The target is an HTH merR-type domain-containing protein.

Target sequence: MTNKEDSYKFKKVISIGIVSELTGLSQRQIRYYEERKLIFPDRSNGIRKYSFADVEQLMEIADKREEGVPTREIRQEMTKELREKMLKGQMNAHFRFRP

Starting nanobody, numbered sequentially along its chain: QVQLVESGGGMVQPGGSLRLSCAASGFKSLGSQMHWVRRAPGKGPEWVSTIRRLFDITYYADSVKGRFTISRDNAKNTLYLQMNSLKPEDTALYYCAKSGLYSTSPGLDYAYWGQGTQVTVSS

Nothing here was measured at the bench: every structure and outcome is a computed prediction.

## Round 1: R52E

Suppose R52E were present in CDR2. Would the nanobody become a poorer binder?

Result: Yes, it is predicted to be poorer. The binder's Arg52 forms a salt bridge with target Glu56 and rests against Lys9, despite their shared positive charge. With glutamate there, no reliable pose emerges, plausibly because attraction to Glu56 becomes repulsion. The starting design remains the incumbent, our best so far.

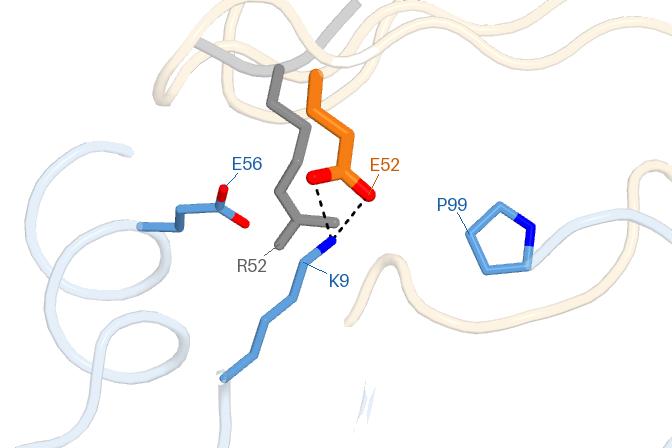
R52E beside target Lys9, Glu56 and Pro99, with the old side chain gray, the new one orange and target residues blue. The close-ups each come from a single predicted structure, whose polar contacts are dashed; some don't hold up in repeat predictions, and the text doesn't count them.

## Round 2: G100R

In which direction does G100R, in CDR3, shift affinity?

Result: Downward; predicted affinity drops. The binder's Gly100 only grazes target Glu60 and Glu81. Arginine might seem a natural partner for those acids, yet the variant cannot be placed with confidence. There may be no room for it.

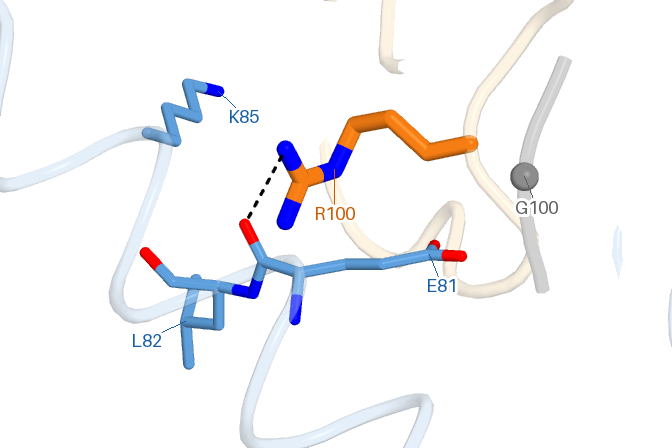
G100R with target Glu81, Leu82 and Lys85.

## Round 3: Y59I

Does the Y59I variant, altered in CDR2, still hold onto the target as well as before?

Result: Yes, about as well in the prediction. The binder's Tyr59 hydrogen-bonds to target Lys9, whereas isoleucine merely brushes Glu5 and Asp6. Elsewhere, the binder gains packing against target Ile74 and loses some against Lys85, Arg98 and Pro99. The hydrogen bond looks dispensable, but without a gain the incumbent stays.

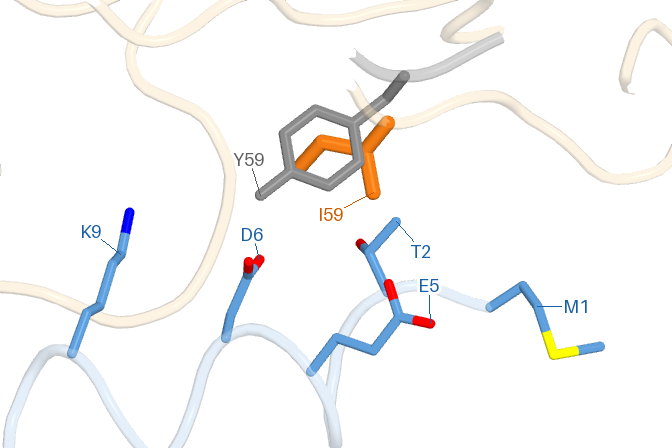
Y59I with target Glu5, Asp6 and Lys9.

## Round 4: G100A

Would G100A make the binder better?

Result: Probably not; the modelled variant looks worse. Alanine adds only a methyl group where glycine skims target Glu60 and Glu81, yet the pose becomes uncertain. Perhaps space is very tight, or CDR3 needs a backbone shape that glycine adopts most easily.

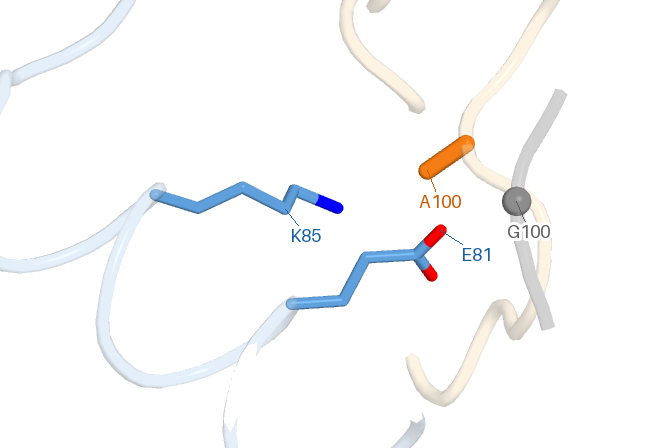
G100A with target Glu81 and Lys85.

## Round 5: R52S

What verdict would you give R52S for binding the target?

Result: Strongly unfavourable; predicted binding falls a long way. Serine is short and neutral, so it cannot reproduce arginine's salt bridge to target Glu56, and no convincing complex forms. Removing a positive charge beside target Lys9 apparently does not compensate.

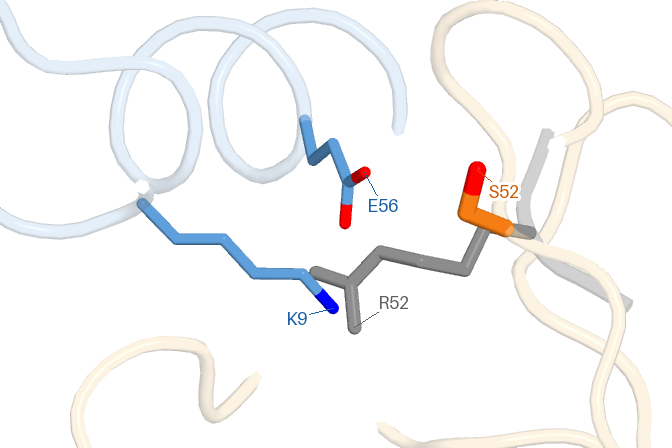
R52S with target Lys9 and Glu56.

## Round 6: R53W

Is there any binding benefit from R53W, in CDR2?

Result: None; it is a large predicted liability. The binder's Arg53 lies against target Met59 and forms a salt bridge with Asp63. Tryptophan leaves the binding mode unresolved. Its rigid, uncharged ring is probably a poor substitute on this acidic helix.

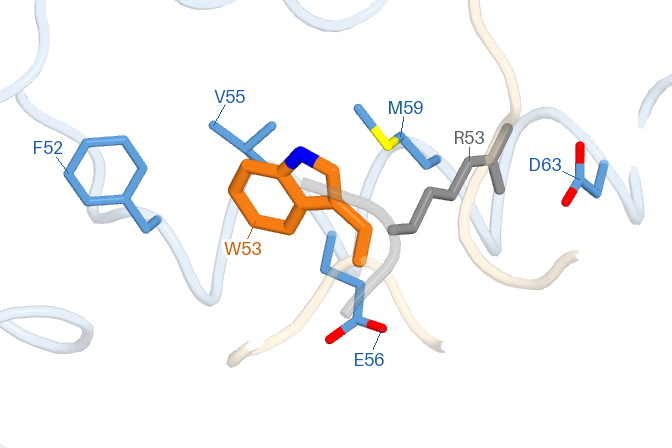
R53W with target Glu56, Met59 and Asp63.

## Round 7: I57L

Suppose CDR2 carried I57L. Would the binder be poorer for it?

Result: No, it is predicted to be about as good. The binder's Ile57 has no consistent target contact, and leucine only just reaches target Tyr8. Some packing against target Lys85, Arg98 and Pro99 disappears at little apparent cost. The incumbent keeps isoleucine.

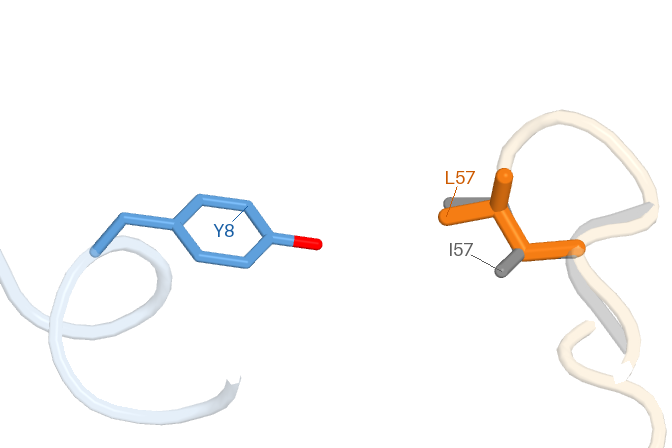
I57L with target Tyr8.

## Round 8: R52I

Which way does R52I move affinity for the target?

Result: Downward; computed affinity drops sharply. Isoleucine offers a hydrophobic surface that could in principle meet the stem of target Lys9, but it has no charge for Glu56. No dependable pose results, which suggests that arginine contributes more than packing.

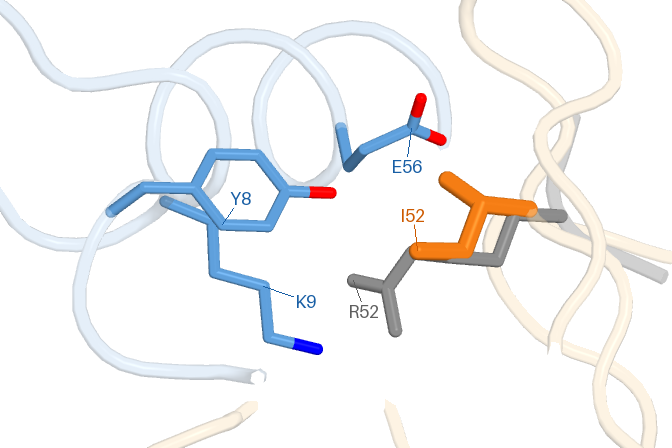
R52I with target Tyr8, Lys9 and Glu56.

## Round 9: G100S

Does the G100S variant hold on as well as the incumbent?

Result: No, it is expected to hold on less well. Glycine's light contact with target Glu60 and Glu81 gives way to an uncertain placement. Arginine, alanine and serine all hurt, so the likely problem is having a side chain here at all.

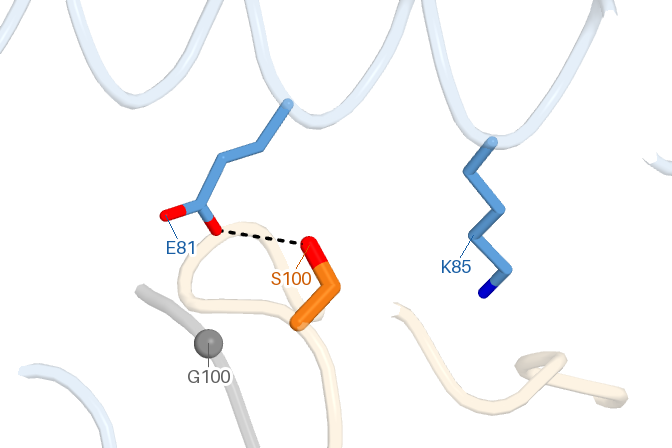
G100S with target Glu81 and Lys85.

## Round 10: Y59M

Would Y59M improve the binder?

Result: Probably not; the prediction looks unchanged. Methionine gives up tyrosine's hydrogen bond to target Lys9 and finds no lasting contact of its own. As with isoleucine, that bond seems to matter little. The incumbent stays.

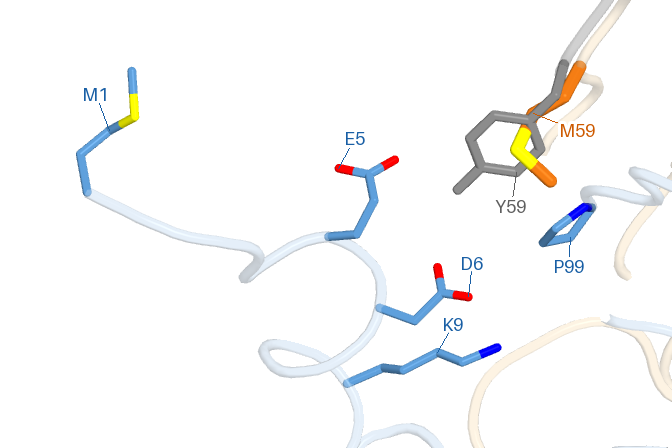
Y59M with target Glu5, Asp6 and Lys9.

## Round 11: G31Y

What is your verdict on G31Y, in CDR1?

Result: Unfavourable; modelled binding goes down. The binder's Gly31 makes only glancing contact with target Glu60, and the tyrosine variant has no well-defined pose. A bulky ring may crowd the target helix or reshape the loop.

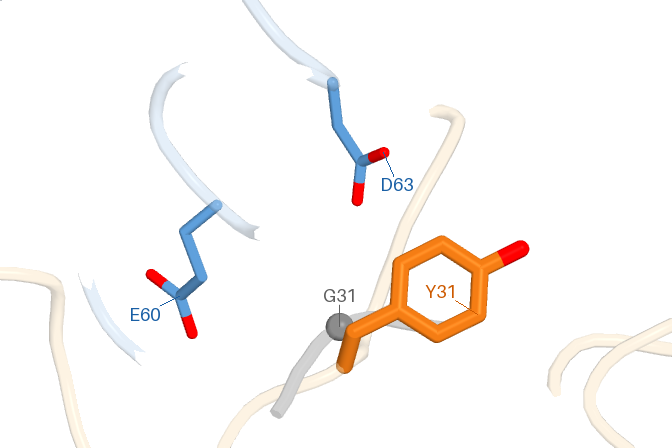
G31Y with target Glu60 and Asp63.

## Round 12: T50F

Does T50F, in CDR2, bring any binding benefit?

Result: None; the predicted cost is severe. The binder's Thr50 sits against Pro99, the target's last residue. With phenylalanine, the partners find no trustworthy arrangement, possibly because the ring overfills a space suited to threonine.

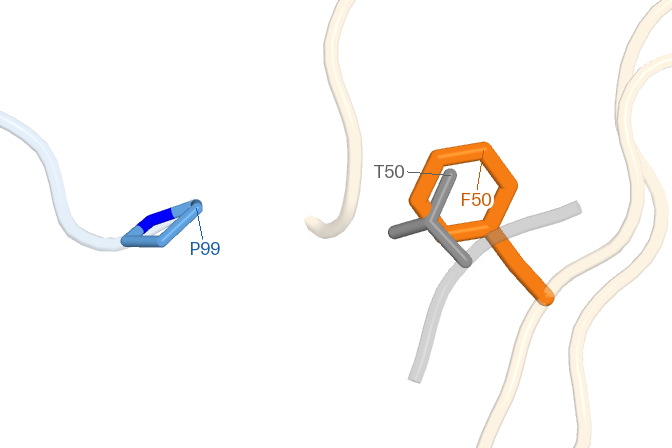
T50F with target Pro99.

## Round 13: F55V

Suppose F55V were present in CDR2. Would binding be poorer?

Result: Yes, far poorer by prediction. The binder's Phe55 makes a hydrophobic contact with target Leu22, while the valine variant cannot be positioned reliably. Valine is also hydrophobic, so the ring's reach and breadth may be what count.

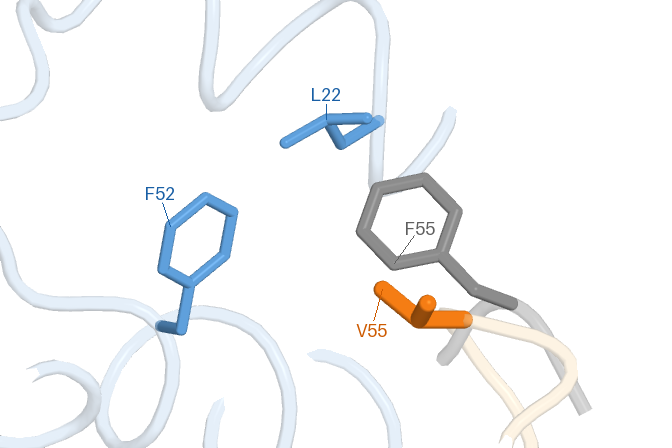
F55V laid onto the earlier design's pose, with target Leu22 and Phe52.

## Round 14: S103I

In which direction would S103I, in CDR3, shift affinity?

Result: Upward; predicted affinity rises. The binder's Ser103 hardly meets target Glu56, but isoleucine nestles against Ala53, Glu56 and Gln57 and makes a backbone hydrogen bond to Gln57. The larger side chain probably fills unused space, since even polar target residues have carbon stems to lean on.

Other contacts adjust. Binder Arg53 gains a salt bridge to target Glu60, and binder Leu101 gains a backbone hydrogen bond to Gln57. Meanwhile, target Glu60 loses its salt bridge with binder Lys98 and its packing with Ser32, and binder Asp109 stops packing against target Lys85. The S103I variant becomes the incumbent.

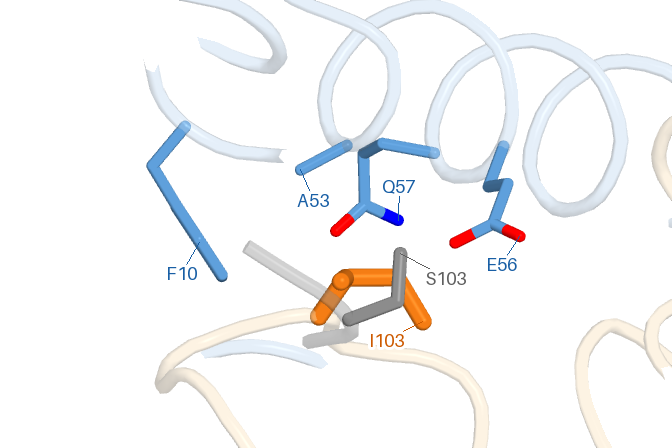
S103I with target Phe10, Ala53, Glu56 and Gln57.

## Round 15: G100R

With Ile103 in place, does a G100R variant hold on as well as the incumbent?

Result: No, its predicted hold is much weaker. Glycine still lightly touches target Glu60 and Glu81, and arginine again leaves the pose in doubt. The added packing nearby does not seem to relieve the loop's need for glycine.

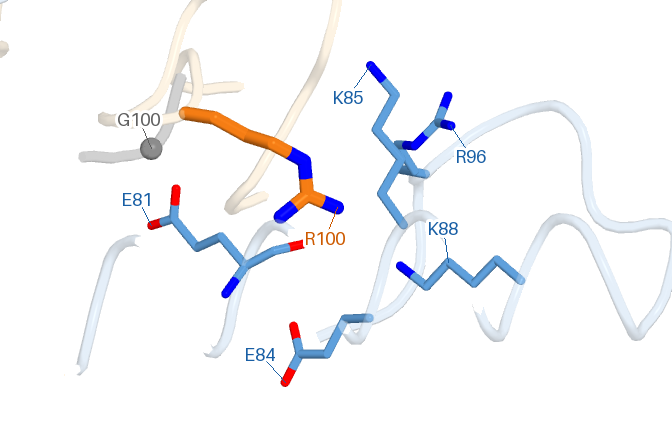
G100R with target Glu81, Glu84 and Lys85.

## Round 16: R52E

Would R52E make the Ile103 incumbent better?

Result: Probably not; it is modelled as far worse. This time there is a pose to inspect. Glutamate forms a salt bridge with target Lys9, but forfeits arginine's bridge to Glu56 and puts a negative charge near both Asp6 and Glu56. Those penalties appear to dominate, even though binder Lys98 regains its bridge to target Glu60.

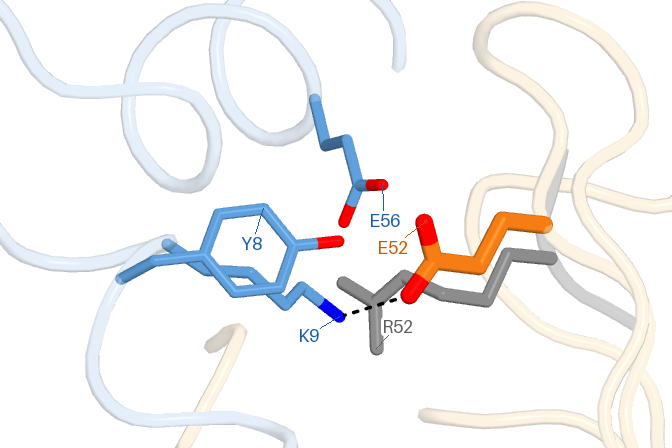
R52E with target Tyr8, Lys9 and Glu56.

## Round 17: R52F

What verdict does R52F deserve?

Result: Very unfavourable; computed binding falls steeply. Phenylalanine preserves the packing against target Lys9 but loses the salt bridge to Glu56, and binder Leu54 slips off target Val55. Together with glutamate, serine and isoleucine, it points to a need for arginine's long reach and positive charge.

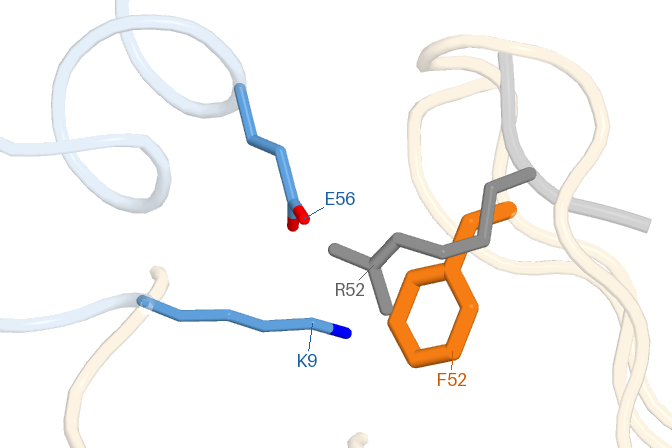
R52F with target Lys9 and Glu56.

## Round 18: Y102V

Is there any binding benefit from Y102V, in CDR3?

Result: Yes, a predicted benefit. The binder's Tyr102 lies against target Met78 and Leu82, whereas valine meets Met78 and Glu81. Backbone hydrogen bonds to target Glu81 and Lys85 persist, while the binder's framework Trp113 loses its packing against target Phe97. A compact side chain may fit this helix more comfortably, though the contacts alone do not explain the gain. Y102V joins S103I in the incumbent.

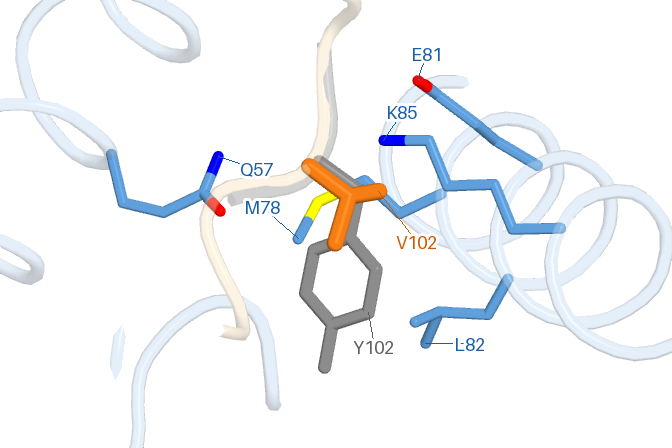
Y102V with target Met78, Glu81, Leu82 and Lys85.

## The final design

The best design carries S103I and Y102V. It ranks far above the start, and its interface is predicted with moderate confidence.

Final sequence: QVQLVESGGGMVQPGGSLRLSCAASGFKSLGSQMHWVRRAPGKGPEWVSTIRRLFDITYYADSVKGRFTISRDNAKNTLYLQMNSLKPEDTALYYCAKSGLVITSPGLDYAYWGQGTQVTVSS

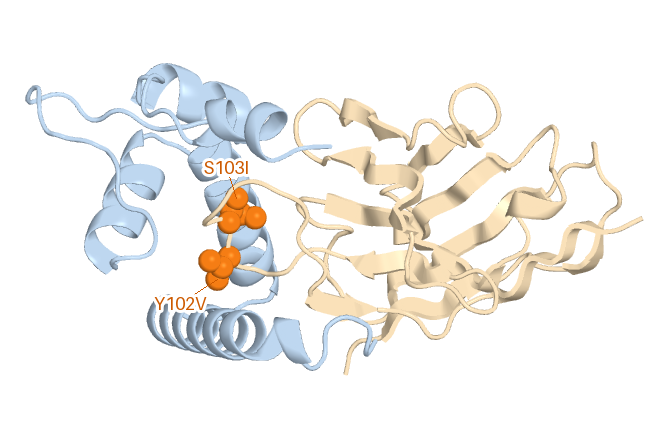
The final complex, with the target pale blue, the binder pale orange and the S103I and Y102V side chains as orange spheres.

## What this target wants

The predictions favour long, positive side chains in CDR2, facing the target's acidic surface. In the final design, binder Arg52 pairs with target Asp6 and Glu56, and binder Arg53 with Glu60 and Asp63. Hydrophobic residues work beside them: binder Phe55 covers target Leu22 and Phe52, and its ring appears hard to spare. The binder's Lys28, Leu54 and Leu101 also line the interface, although no mutation tests them.

In CDR3, the predictions favour branched hydrophobic side chains against the target's helices: Ile103 beside target Ala53, Glu56 and Gln57, and, alongside it, the compact Val102 against target Met78 and Glu81. Binder positions 57 and 59 tolerate the replacements tried but gain nothing from them.

The binder changes to avoid, on these predictions, are removing the positive charge at 52 or 53, shrinking Phe55 to valine, putting an aromatic ring at 31 or 50, and giving Gly100 even a small side chain.